The target is YsnE, a putative N-acetyltransferase from Micrococcales. Its binding site combines a helical face, the N-terminal segment and the C-terminal tail. The binder is a 125-residue nanobody. All structures and binding effects described here are computed rather than measured.

Target sequence: MSFVIERVLRSTPALSAFIAAHHADMQGTAPPESQHALAVERLFTPGIRLFATTAEGRIVATGALAPVEDGHEELKSMRTDPSMRGRGLGRAMLAFLIDDAAERGIRRLSLETGRHDFFAPARAMYAKAGFVECAAFGRYQPDENSAFMTLVPVPAIMVG

Starting nanobody: QVQLVESGGGSVQAGGSLRLSCAASGSTSSLFAVGWFRQAPGKEREGVAALAIYLDKTYYANSVKGRFTVSLDNAKNTVYLQMNSLKPEDTALYYCAATRRIIEDPLNLKFYDYWGQGTQVTVSA

The two are predicted to dock like this:
């Protein structure tokens, strides 16, 4: 089986359903005020770069880069379809987003994720990619339900 | 656009060793797999060995397991195929290939988008 990562420029019913399922999966992982997942319509705000992984027309993963400040972007909407977990799709999306950011001269990537066990696989994946814990960034406030992580500098892409 | 250039082919007696190199250049970001394929005279091209880069995992055709090793040198943008205990049956034109696809069967040539020109390996009895 093969999967392709592509930029998504507009909402579709399939994408909306995928994002809604993600929000449902996060229920009970933190108080509502500590949940920072973006609604699907917000993912098409100018400056946000949304990508989806597809297999045979089916969306199986998402990831996005959102602006924080000059040279600094945030990972958002990172999700792999639960039925497709354990196949490297999350790691592939992360590698893709790091390269996308590097190609545009972004020097810092950050993220907010939950401390609940539901997010433990994601935290481990980010750590393996070189992200380290950091203070709340951008408009985030410190929150015992949140882990903040950052990658600085964003690794240079290979040059031929 | 990715360019792949193979080198290191040649003639060797059975039992010998060769190391093939595949130098990658151009837009090499987001390459998720690199593989070695071969085509013997009168046969279809077949997968030999591959590396799933983001998983750091290697794959081998049954006919070469234990004899061939694929590896990556990120600093040089180069993939290697170390071929030991060579047999006349290994005689073929060897190709390097790469893909931006996330693939679960990295020895399947149909998923590869970028191909080198090939380097000849000849193993005499």

Numbering runs sequentially along each chain, without an antibody scheme. Initially, the binder's CDR1 and CDR2 lie against the target helix spanning Leu89 to Glu103, while CDR3 follows the target's N-terminus. Mutations are always in the binder, and each trial is compared with the current lead, the best design so far.

Trial 1 puts lysine in place of Ser30 in CDR1, which is predicted to be highly beneficial for binding. Serine packs against target Phe96 and makes a backbone hydrogen bond to Asp99. Lysine keeps both, packs along Asp99 and Asp100, and forms salt bridges with Asp100 and Glu103. A long, positive side chain appears well suited to this acidic patch, and the mutant becomes the current lead.

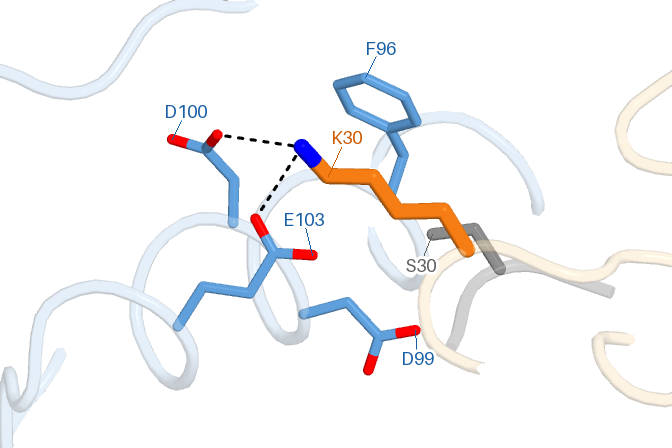
Lysine (orange) in place of Ser30 (gray), with target Phe96, Asp99, Asp100 and Glu103 (blue). Here and below, any dashes link polar atoms that lie close in one sampled model; the discussion ignores those that don't recur across predictions.

In trial 2, given arginine in place of Lys30, predicted binding drops sharply. Arginine retains both salt bridges but loses the packing and backbone hydrogen bond with target Asp99, and the binder's Ser29 also loses packing against the helix. Charge alone seems insufficient, perhaps because the bulkier guanidinium group unsettles the loop. Lysine stays.

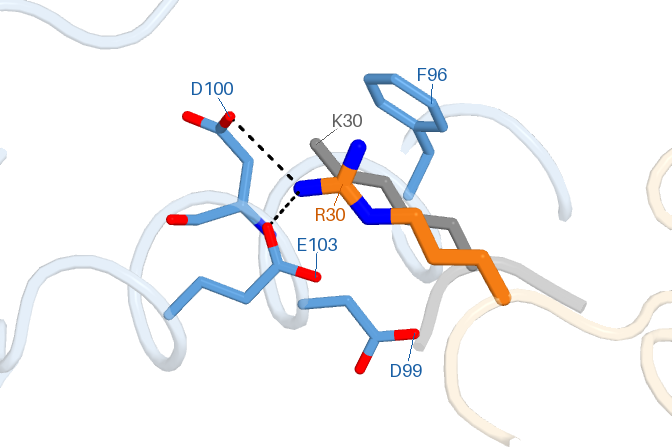
Arginine in place of Lys30, with target Phe96, Asp99, Asp100 and Glu103.

Should the binder carry tyrosine in place of Phe32, glutamate in place of Tyr54, and phenylalanine in place of both Leu55 and Ile102, as in trial 3, its affinity is expected to fall steeply. The original residues span all three CDRs and together cover target Phe3, Ile5 and the helix around Ala92. The mutant cannot be placed reliably, so its contacts are unknown and no single mutation can be blamed. The set is discarded.

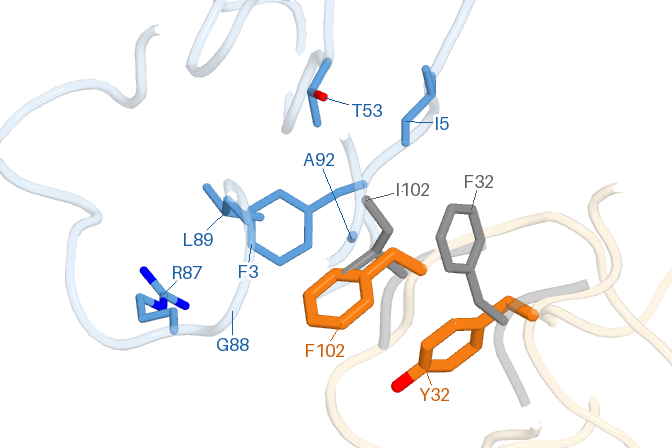
Phenylalanine in place of Ile102 and tyrosine in place of Phe32, with target Phe3, Ile5, Leu89 and Ala92.

In trial 4, tryptophan in place of Tyr54 in CDR2 is predicted to leave binding essentially unchanged. Tyrosine rests on target Gly88, Arg91 and Ala92. Tryptophan still covers the latter two and hydrogen-bonds with Arg91 and the backbone of Gly88. Either aromatic ring seems to serve here, and tyrosine is retained.

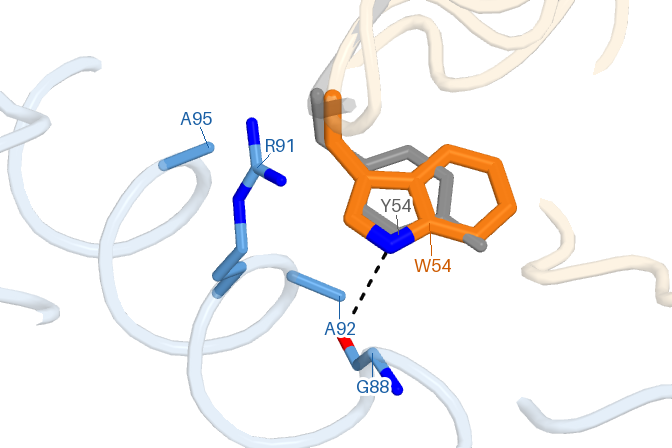
Tryptophan in place of Tyr54, with target Gly88, Arg91, Ala92 and Ala95.

The trial 5 mutant, with tyrosine in place of Arg101 in CDR3, looks like a large step backward in predicted binding. Arginine packs against target Ser2, whereas tyrosine lies on Val4. Elsewhere, the binder's Ser29 and Tyr54 lose packing with target Asp99 and Arg91, respectively. These distant losses suggest a shift of the whole binder, and the mutation is dropped.

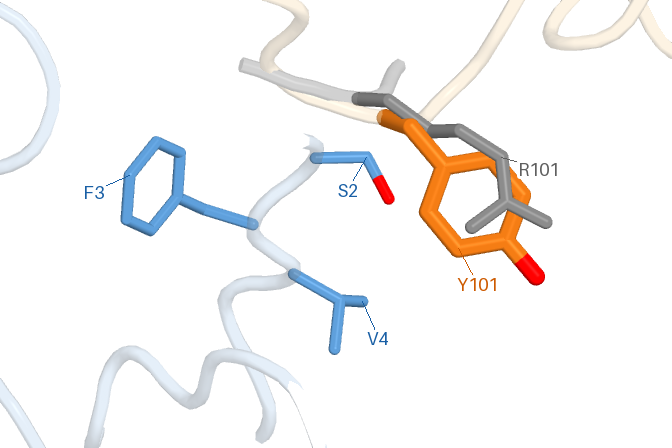
Tyrosine in place of Arg101, with target Ser2, Phe3 and Val4.

Trial 6 puts valine in place of Ile103 in CDR3, which is predicted to be beneficial for binding. Both side chains only graze target Met1 and Ser2, so the contacts do not explain the gain. The mutant becomes the current lead.

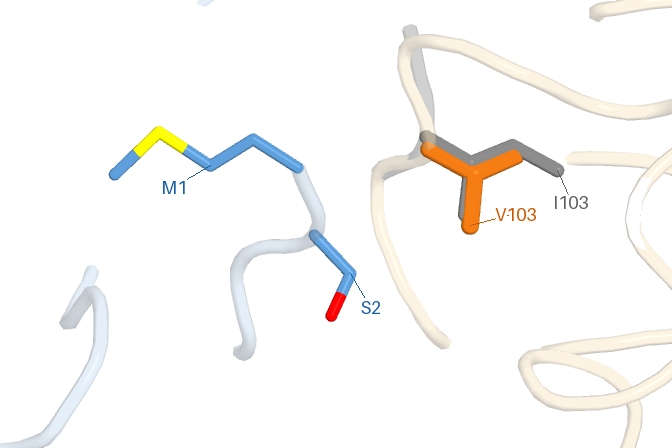
Valine in place of Ile103, with target Met1 and Ser2.

In trial 7, given arginine in place of Lys30, alanine in place of Pro106, serine in place of Asn108 and histidine in place of Phe111, modeled binding drops sharply. Positions 106 and 108 make no lasting target contact before or after, and histidine meets target Ser2 as phenylalanine does. Arginine again loses its hold on target Asp99 and now sits near the like-charged Arg49. Given trial 2, it is the likeliest cause, although the others may contribute. None is kept.

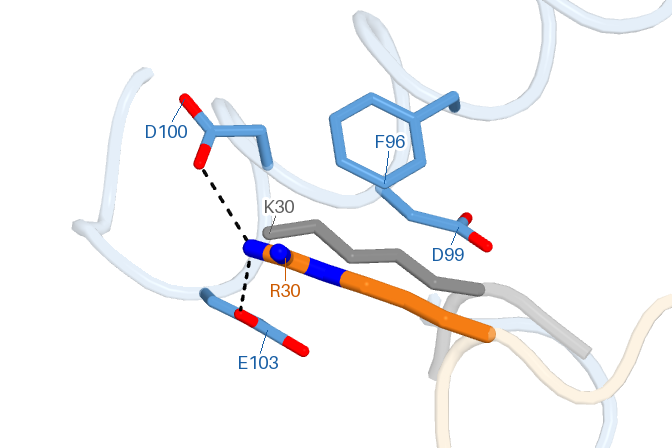
Arginine in place of Lys30 in the combined mutant, with target Phe96, Asp99, Asp100 and Glu103.

Should the binder carry leucine in place of Ile53, glycine in place of Asp56, glutamate in place of Lys57 and valine in place of Ile102, as in trial 8, its affinity is expected to rise. Leu53 reaches target Ile157 and Glu57 forms a salt bridge with Arg91, where neither predecessor has a stable contact. Glycine gives up aspartate's faint touch on Arg91. Val102 no longer reaches target Leu89 but keeps the backbone hydrogen bond with Phe3 and the packing on Phe3, Ile5 and Ala92. The charge pairing and added tail contact are plausible contributors, though neither is tested alone. All four mutations enter the current lead.

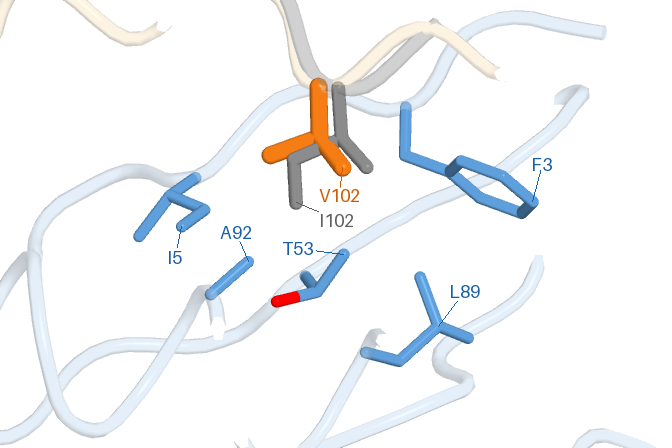
Valine in place of Ile102, with target Phe3, Ile5, Leu89 and Ala92.

In trial 9, isoleucine in place of Leu55 in CDR2 is predicted to weaken binding. Both residues pack against target Arg91 and make a backbone hydrogen bond to it, but only leucine also reaches Ala92. Branching nearer the backbone probably fits this surface less well, and leucine stays.

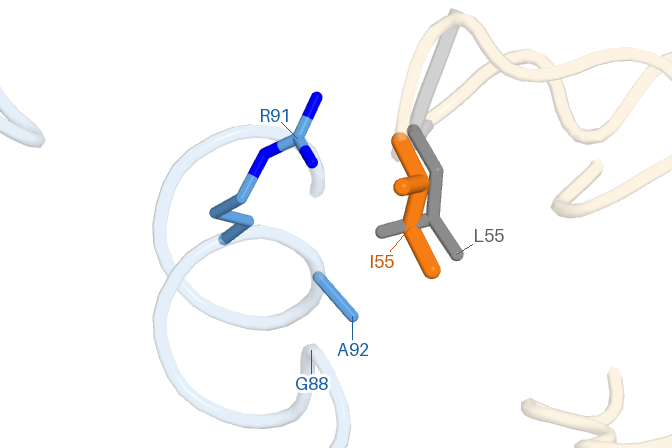
Isoleucine in place of Leu55, with target Gly88, Arg91 and Ala92.

The trial 10 mutant, with glycine in place of Leu53, histidine in place of Tyr54, isoleucine in place of Val102 and tyrosine in place of Glu104, looks far weaker in the predictions. In the current lead, Tyr54 covers target Ala92, Ala95, Phe96, Asp99 and Ile157 and hydrogen-bonds to Asp99, while Glu104 forms a salt bridge with Arg87. The mutations shrink two CDR2 side chains and remove that charge. No dependable binding arrangement emerges, the individual effects remain unresolved, and the set is rejected.

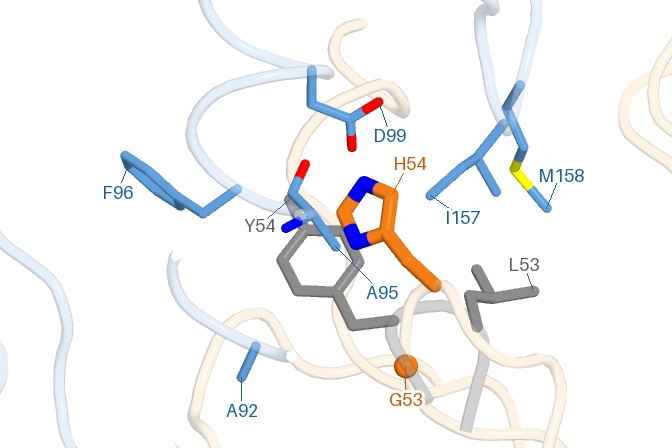
Histidine in place of Tyr54 and glycine in place of Leu53, overlaid on the earlier design's pose, with target Ala92, Phe96, Asp99 and Ile157.

Trial 11 puts alanine in place of Leu55, which is predicted to be very harmful to binding. Alanine keeps none of leucine's contacts with target Arg91 and Ala92, and the binder's Tyr54 loses its hold on Phe96 and Asp99. Bulk at position 55 may therefore both cover the helix and brace its neighbor. Leucine is retained.

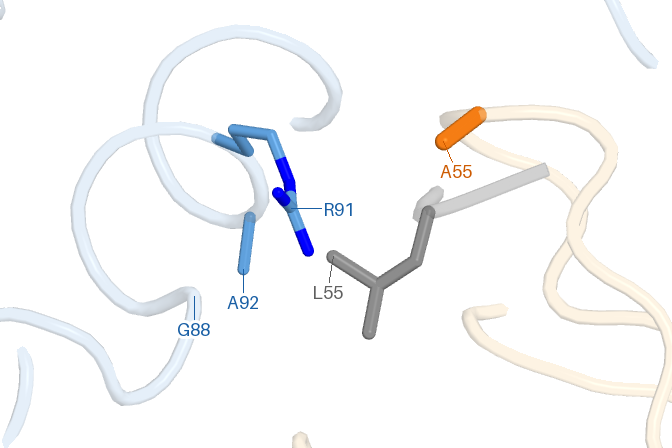
Alanine in place of Leu55, with target Gly88, Arg91 and Ala92.

In trial 12, given valine in place of Leu53, phenylalanine in place of Leu55, tyrosine in place of Val102 and histidine in place of Glu104, computed binding falls steeply. The model finds no trustworthy placement. Tyrosine may crowd the space valine occupies beside target Phe3, Ile5 and Ala92, and histidine cannot reproduce the salt bridge to Arg87, but neither explanation is tested separately. The current lead stands.

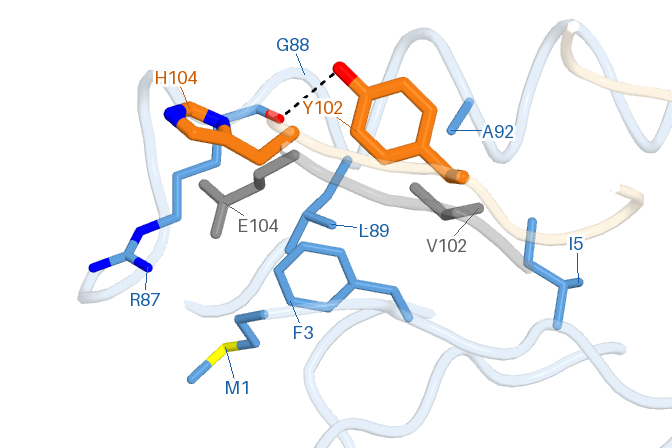
Tyrosine in place of Val102 and histidine in place of Glu104, with target Met1, Phe3, Ile5, Arg87 and Ala92.

Should the binder carry only phenylalanine in place of Leu55, as in trial 13, its affinity is expected to hold roughly steady. The backbone hydrogen bond to target Arg91 is lost, but the ring covers Gly88 as well as Arg91 and Ala92, which may compensate. This mutation alone is thus unlikely to explain trials 3 and 12. Leucine stays.

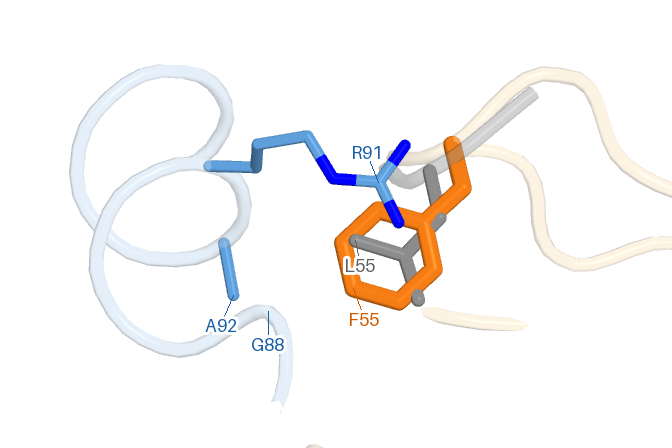
Phenylalanine in place of Leu55, with target Gly88, Arg91 and Ala92.

In trial 14, glutamate in place of Tyr54 is predicted to weaken binding greatly. Tyrosine's broad contact with the helix and tail gives way to a complex that cannot be modeled with confidence. Glutamate presumably suffers from losing the ring and bringing negative charge near target Asp99. It may also have contributed to trial 3, and it is not adopted.

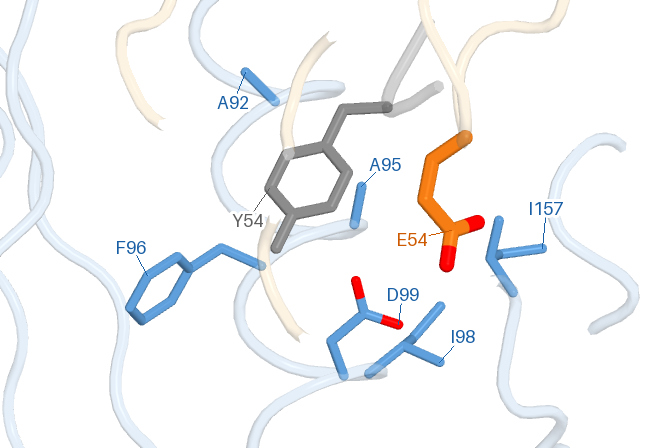
Glutamate in place of Tyr54, with target Ala92, Ala95, Phe96, Asp99 and Ile157.

The trial 15 mutant, with methionine in place of Leu53, looks about even in predicted binding. Methionine keeps leucine's contact with target Ile157 and extends to Met158 without evident benefit. The tail seems to accept either hydrophobic side chain, and leucine remains.

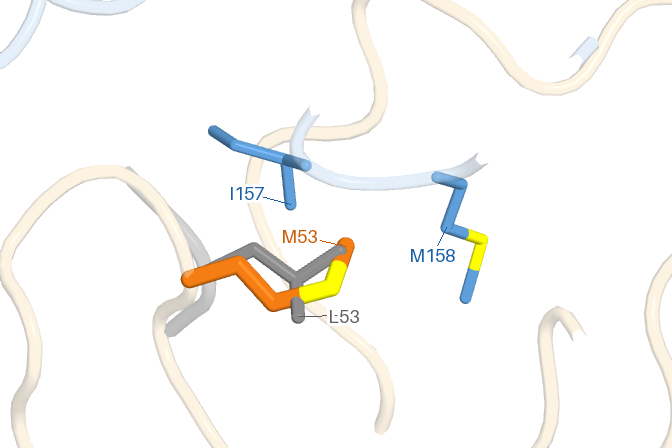
Methionine in place of Leu53, with target Ile157 and Met158.

The best design overall comes from trial 8 and carries Lys30, Leu53, Gly56, Glu57, Val102 and Val103. Its interface is modeled with confidence, and it is predicted to bind far better than the starting nanobody.

Final nanobody: QVQLVESGGGSVQAGGSLRLSCAASGSTSKLFAVGWFRQAPGKEREGVAALALYLGETYYANSVKGRFTVSLDNAKNTVYLQMNSLKPEDTALYYCAATRRVVEDPLNLKFYDYWGQGTQVTVSA

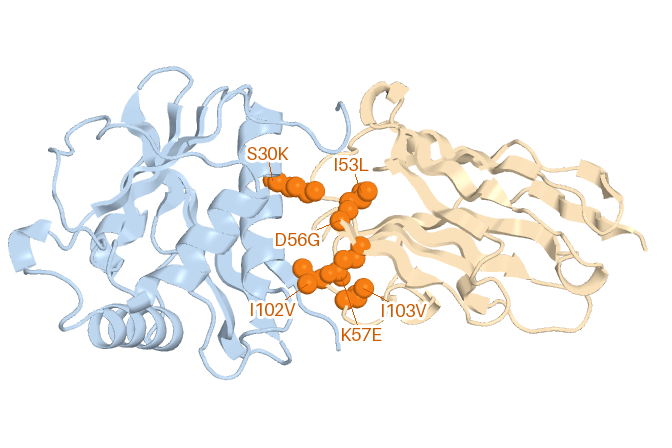
The final complex, with the target pale blue, the binder pale orange and side chains that differ from the start as orange spheres.

Against this target, the predictions favor lysine at binder position 30, facing Asp99, Asp100 and Glu103. They favor a large aromatic at 54 and leucine or phenylalanine at 55 to cover the helix around Arg91 and Ala92. Leucine or methionine at 53 meets the tail, and glutamates at 57 and 104 pair with target Arg91 and Arg87, although the value of those pairings is not isolated. In CDR3, the favored design has Arg101, valine at 103, and a compact aliphatic residue at 102 whose backbone bonds to target Phe3. The predictions disfavor arginine at 30, glutamate at 54, alanine or isoleucine at 55, and tyrosine at 101. Aromatics at 102 also warrant caution, though they appear only alongside other mutations.